Student: The target is a DUF3194 domain-containing protein from Thermoprotei.

Target sequence: MKKKYVINLGINLNSLTETFLEELVIKVNEFIRRSIVSKINLGRDLEVNTSITVELSNSLTCDVLVELISSKPIPIEYEVIIDNIIDDAFKLLEDMLLEVSSNDSGSKH

Starting nanobody, numbered sequentially: QVQLVESGGGLVQAGGSLRLSCAASGSIRRAYMIGWYRQAPGKQRELVAAIYAGGSIGYADSVKGRFTLSRDNAKNTVYLQMNSLKPEDTAVYYCNVFSVKDYWGQGTQVTVSS

All structures and binding effects here are predicted, not measured.

In the first trial, how does the nanobody fare with Y59H+S99Q+V100R+K101W?

Tutor: It is predicted to fare worse. In CDR3, the backbones of S99 and V100 originally hydrogen-bond to target K27, and V100 rests against target D95, M96 and E99. Y59 and K101 only graze the target. The variant has no reliable pose, so the cause is unclear.

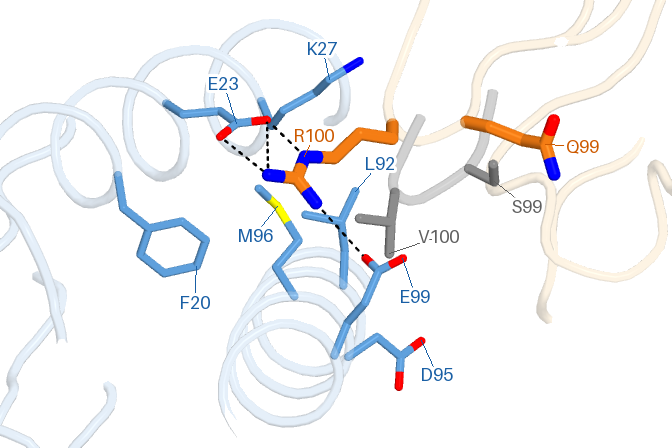
V100R and S99Q near target K27, D95, M96 and E99, with old side chains gray, new ones orange and target residues blue. Dashes in these pictures mark polar contacts in a single prediction; the text counts only contacts that most of the models share.

Student: Suppose someone swaps in G58A+N96R. Is that an upgrade?

Tutor: No, a large predicted downgrade, with no trustworthy pose. G58 in CDR2 hardly meets the target, but N96 in CDR3 hydrogen-bonds to target R34. Arginine there may set one positive charge against another, though the swaps aren't separated.

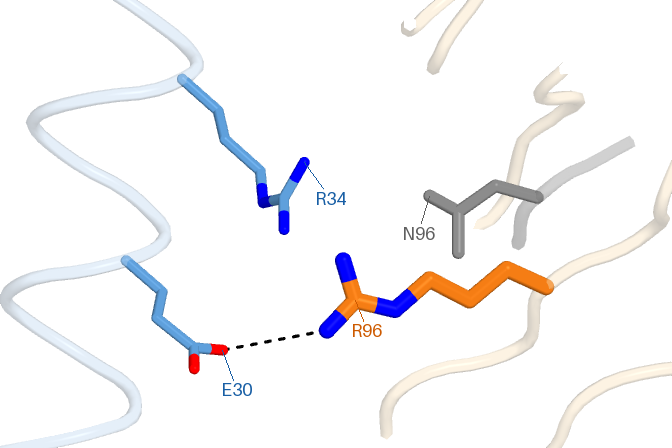
N96R beside target E30 and R34.

Student: Would S56R+F98P help or hurt?

Tutor: Hurt badly, by prediction. S56 in CDR2 only brushes target K39, while F98 in CDR3 lies against target K27, E30, F31, R34 and L92. Proline would give up that broad surface and constrain the backbone, but the variant's pose is too uncertain to confirm this.

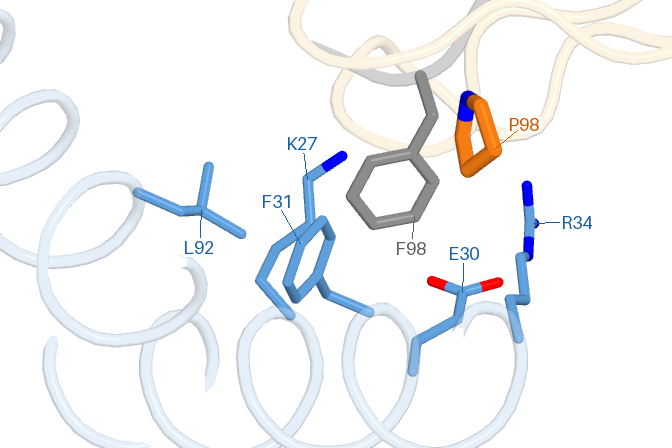
F98P laid onto the earlier design's pose, with target K27, E30, F31, R34 and L92.

Student: How does Y32K+V100F compare with the starting design?

Tutor: It is predicted to fare worse. Y32 in CDR1 nestles against target F31, K91, L92 and D95, hydrogen-bonding to D95 and the K91 backbone. Lysine lacks its ring, and phenylalanine may crowd the site V100 fills. Without a dependable pose, both are guesses.

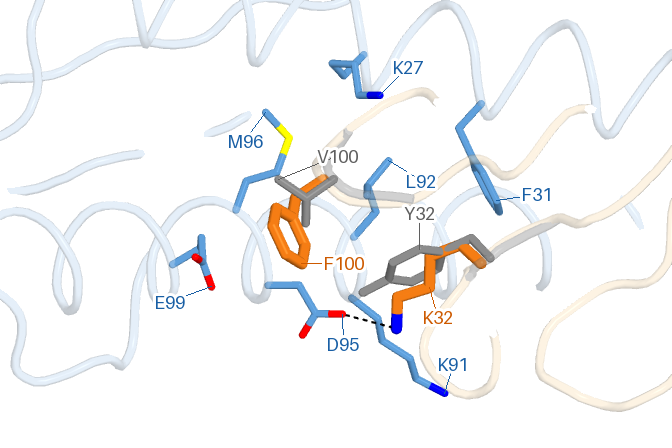
Y32K and V100F near target F31, K91, L92, D95 and M96.

Student: Would Y32H alone be an upgrade?

Tutor: Yes, a large predicted upgrade, making this the best design so far. H32 keeps the same four target neighbors and the hydrogen bond to D95, losing the one to K91. Meanwhile, CDR2 gains contacts: Y52 reaches target F31, S56 hydrogen-bonds to target K39, and Y59 forms a backbone-to-backbone hydrogen bond with target S38. The smaller ring perhaps lets the whole nanobody settle more snugly.

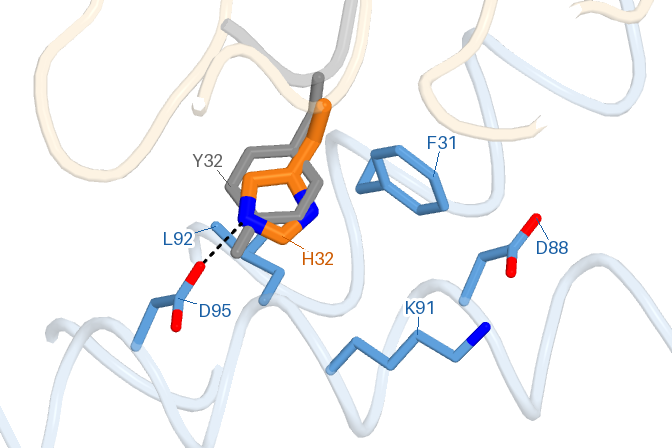
Y32H among target F31, D88, K91, L92 and D95.

Student: Building on that, does G58A+D102Q help or hurt?

Tutor: Neither, really, in the prediction, so it isn't kept. D102 in CDR3 forms a salt bridge with target R34 but sits near the negative target E30. Neutral Q102 hydrogen-bonds to both, and A58 touches target S38. However, the new hydrogen bonds from binder S56 and Y59 disappear. Gains and losses seem to cancel.

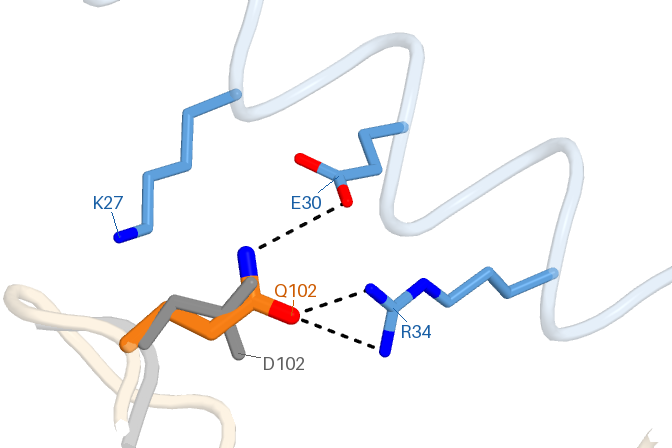
D102Q with target K27, E30 and R34.

Student: How does M33R+S56W+G58T+F98K fare against the best design so far?

Tutor: Far worse, as modelled, and no convincing pose emerges. M33 in CDR1 and F98 both lean on target F31 and R34. Positive charges would plausibly suit neither neighbor, and tryptophan replaces the serine bonded to target K39. No single swap can be blamed.

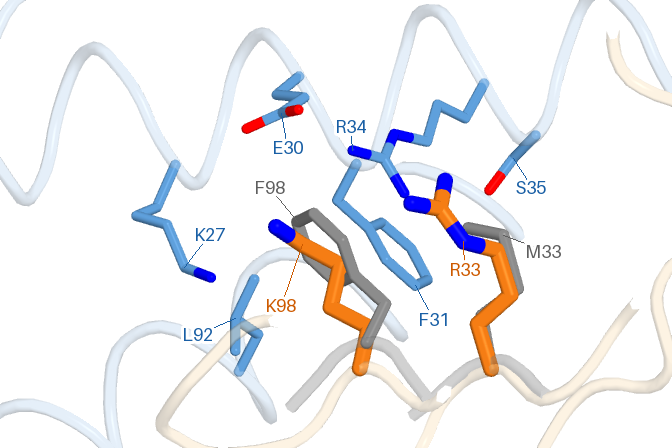
F98K and M33R laid onto the earlier design's pose, near target E30, F31 and R34.

Student: Is S56R by itself an upgrade?

Tutor: No, a large predicted downgrade. Serine's hydrogen bond to target K39 gives way to an arginine pressed against that lysine. A lost bond and repulsion between positive charges are the likely reasons. This swap may also have contributed to the S56R+F98P result.

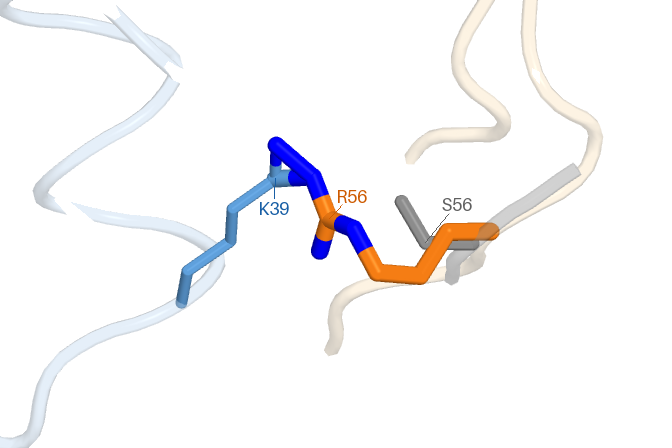
S56R beside target K39.

Student: Would M33V+S56L help or hurt?

Tutor: It is expected to hurt a lot. The shorter V33 still touches target F31 but no longer reaches target R34. L56 rests against target K39 yet has no hydroxyl to bond with it. Either loss could matter.

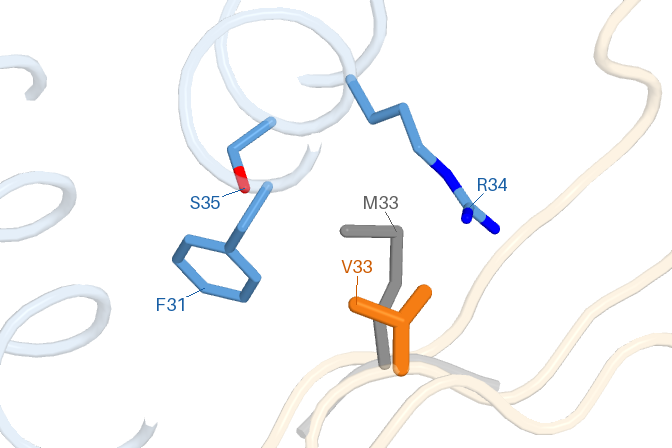
M33V with target F31, R34 and S35.

Student: How does the design fare with H32Y+K101D?

Tutor: Far worse, by prediction. The restored tyrosine touches target F31 and L92 but loses histidine's contacts with K91 and D95, including the hydrogen bond. Position 101 only skims target K27 before and after. I suspect the reversal, given what Y32H does alone, though the charge switch may contribute.

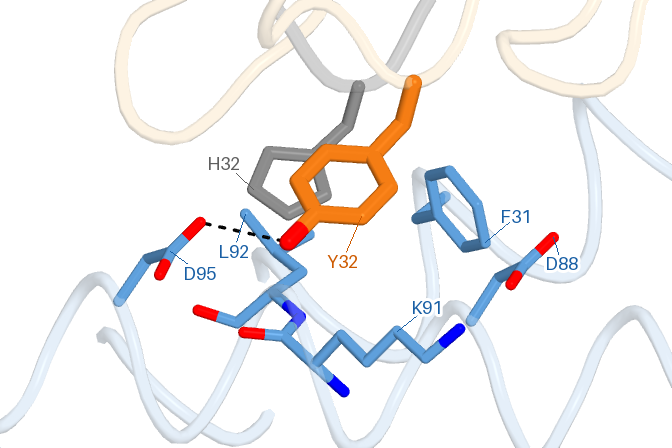
H32Y among target F31, K91, L92 and D95.

Student: Suppose someone swaps in F98M+S99G. An upgrade?

Tutor: Yes, a predicted upgrade, and it becomes the best design so far. M98 covers target K27, E30, F31 and R34 as phenylalanine did, and G99 keeps the backbone hydrogen bond to K27. Binder D102 moves its salt bridge from target R34 to K27, and H32 loses touch with target F31. These contacts don't clearly explain the gain, though glycine may let the loop bend more comfortably.

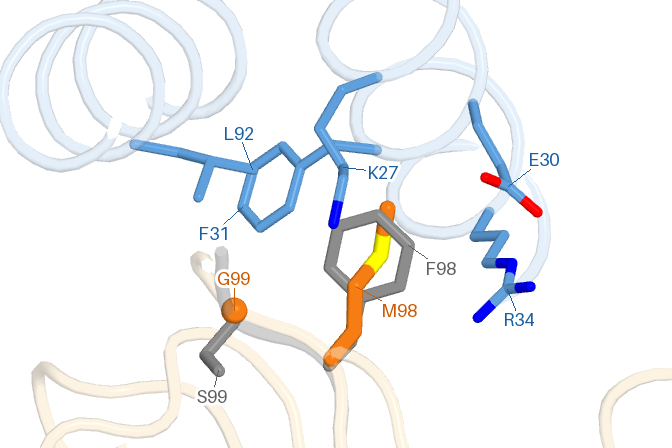
F98M and S99G near target K27, E30, F31 and R34.

Student: Does Y52W help or hurt from there?

Tutor: It is predicted to hurt. Tyrosine lies against target F31, S35 and K39 and hydrogen-bonds to S38. Tryptophan touches all four and bonds to S35 instead. The bond may be less favorable, but the contacts offer no clear explanation.

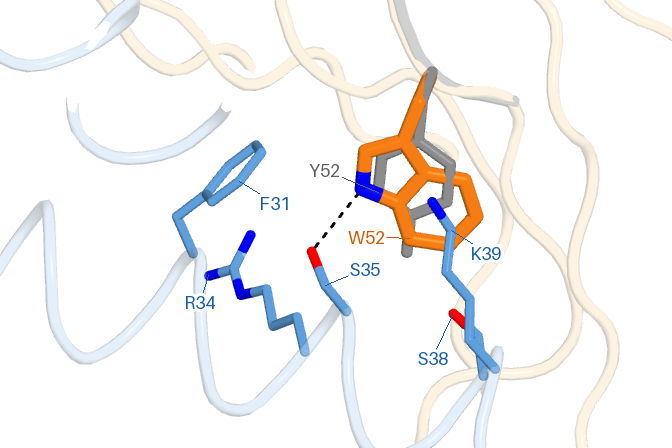
Y52W with target F31, S35, S38 and K39.

Student: How does M98F compare with the best design so far?

Tutor: It fares about equally in the prediction, so M98 stays. Phenylalanine meets the same target residues, and binder D102 returns its salt bridge from target K27 to R34. Either large hydrophobic side chain seems to serve, which points to S99G as the source of the earlier gain.

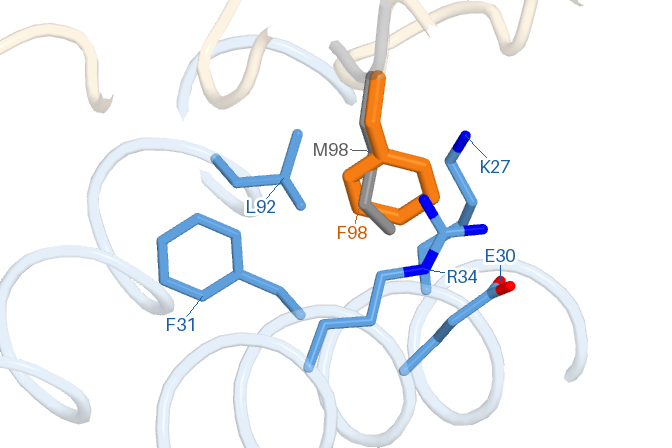
M98F against target K27, E30, F31 and R34.

Student: Would Y59S be an upgrade?

Tutor: No, more of a wash as computed, and Y59 stays. The hydrogen bond to target S38 survives. It joins backbone to backbone, which probably explains why the ring is dispensable.

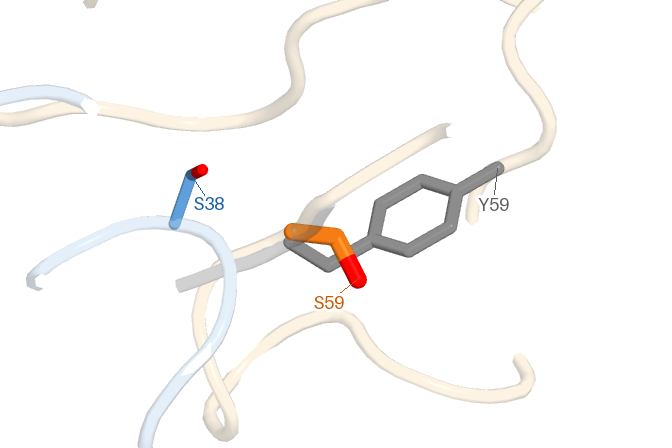
Y59S beside target S38.

Student: Would Y52S+S56G+Y59R+M98I help or hurt?

Tutor: Hurt greatly, by prediction. The swaps remove the ring lying along target F31, S35 and K39 and the hydroxyl bonded to K39. They also add a positive charge at binder position 59 and a branched side chain at 98. The pose is unreliable, so their separate effects are unknown.

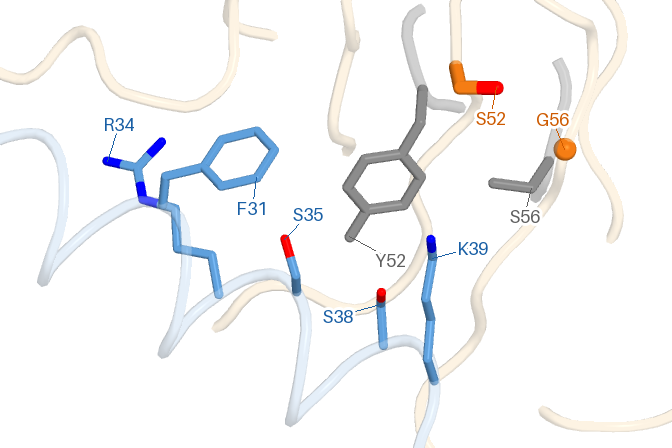
Y52S and S56G laid onto the earlier design's pose, near target F31, S35, S38 and K39.

Student: How does M33I+Y52W+M98F+K101Y fare?

Tutor: It is predicted to fare better, and all four swaps enter the best design so far. K101 had no steady contact, whereas Y101 rests on target E99 and hydrogen-bonds to it. I33 keeps methionine's contacts with target F31 and R34, W52 bonds to target S35, and F98 also reaches target L92. Binder H32 regains target F31 and D102 regains target R34, while a few contacts go, including Y59's backbone bond.

Alone, Y52W is predicted to hurt and M98F to change little. The gain may therefore come from K101Y, M33I or the way the swaps fit together.

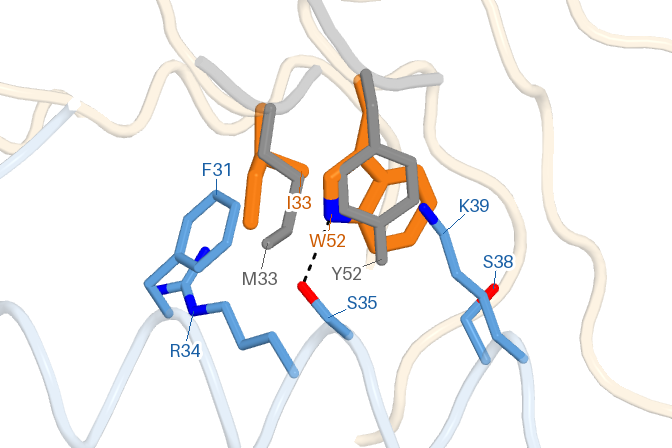
Y52W and M33I with target F31, R34, S35, S38 and K39.

Student: Is Y59F+G99K an upgrade on that?

Tutor: No, a large predicted downgrade. F59 gives up only a faint touch on target S38. K99 keeps the backbone bond to target K27, but binder Y101 loses both its packing and its hydrogen bond with target E99. Replacing glycine may reshape CDR3, although that swap isn't tested alone.

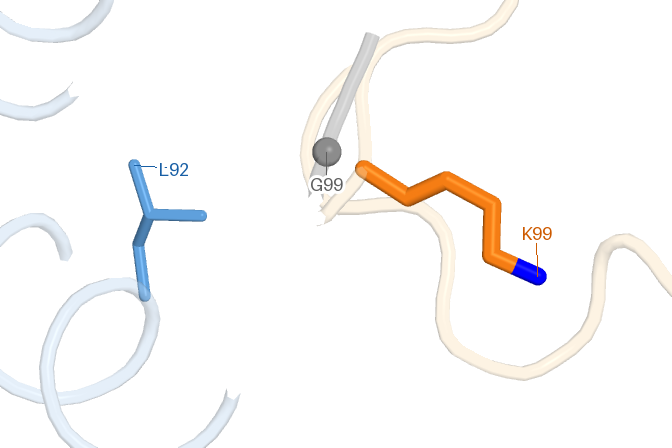
G99K with target L92.

Student: Does Y59H help or hurt?

Tutor: Neither, really, as modelled, so it isn't kept. Tyrosine only grazes target S38, and histidine makes no lasting contact. Binder Y37 stops packing against target R34 at little apparent cost. The side chain at 59 again seems to matter little.

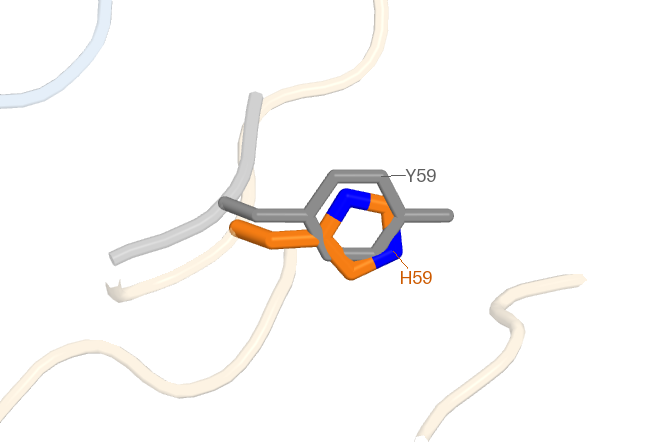
Y59H, with no target residue close enough to be drawn.

Student: Which design is the best overall?

Tutor: The one carrying Y32H+M33I+Y52W+S99G+K101Y, with F98 back as it began. It is predicted to bind far better than the starting nanobody, and its modelled interface is confident.

Final sequence: QVQLVESGGGLVQAGGSLRLSCAASGSIRRAHIIGWYRQAPGKQRELVAAIWAGGSIGYADSVKGRFTLSRDNAKNTVYLQMNSLKPEDTAVYYCNVFGVYDYWGQGTQVTVSS

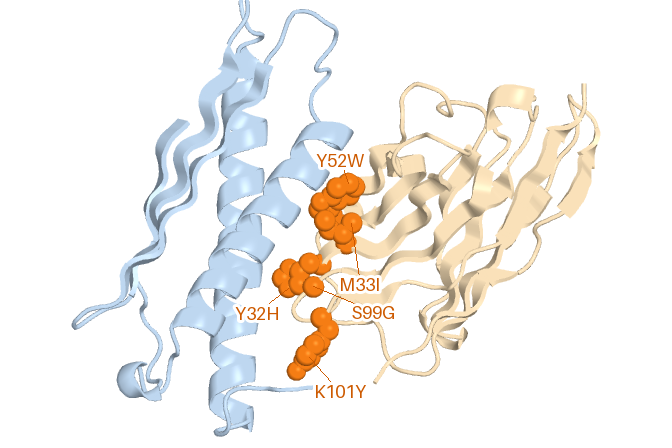
The final complex, with the target pale blue, the binder pale orange and side chains that differ from the start as orange spheres.

Student: What does this target want from a binder?

Tutor: The predictions favor hydrophobic cover over the helical surface around target F31 and R34, ringed by polar partners. That means phenylalanine or methionine at binder position 98, isoleucine or methionine at 33, and an aromatic ring at 52, where tryptophan is favored only alongside other swaps. The clearest single preference is histidine at 32, touching target F31, K91 and L92 and hydrogen-bonding to D95.

Around that center, binder Y37, N96 and D102 engage target R34, R30 pairs with target D95, and S56 supplies a small polar partner for target K39. In CDR3, the predictions favor glycine at 99, with its backbone and V100's bonded to target K27. V100 packs against target D95, M96 and E99, and Y101 bonds to E99, though their individual contributions aren't isolated. Position 59 tolerates serine or histidine.

The predictions argue against arginine at binder position 56, facing target K39. Less certainly, since these swaps come in groups, they disfavor positive charges at 33, 96 and 98 near target R34, a long side chain at 99, and stripping hydrophobic surface from 33, 52 or 98.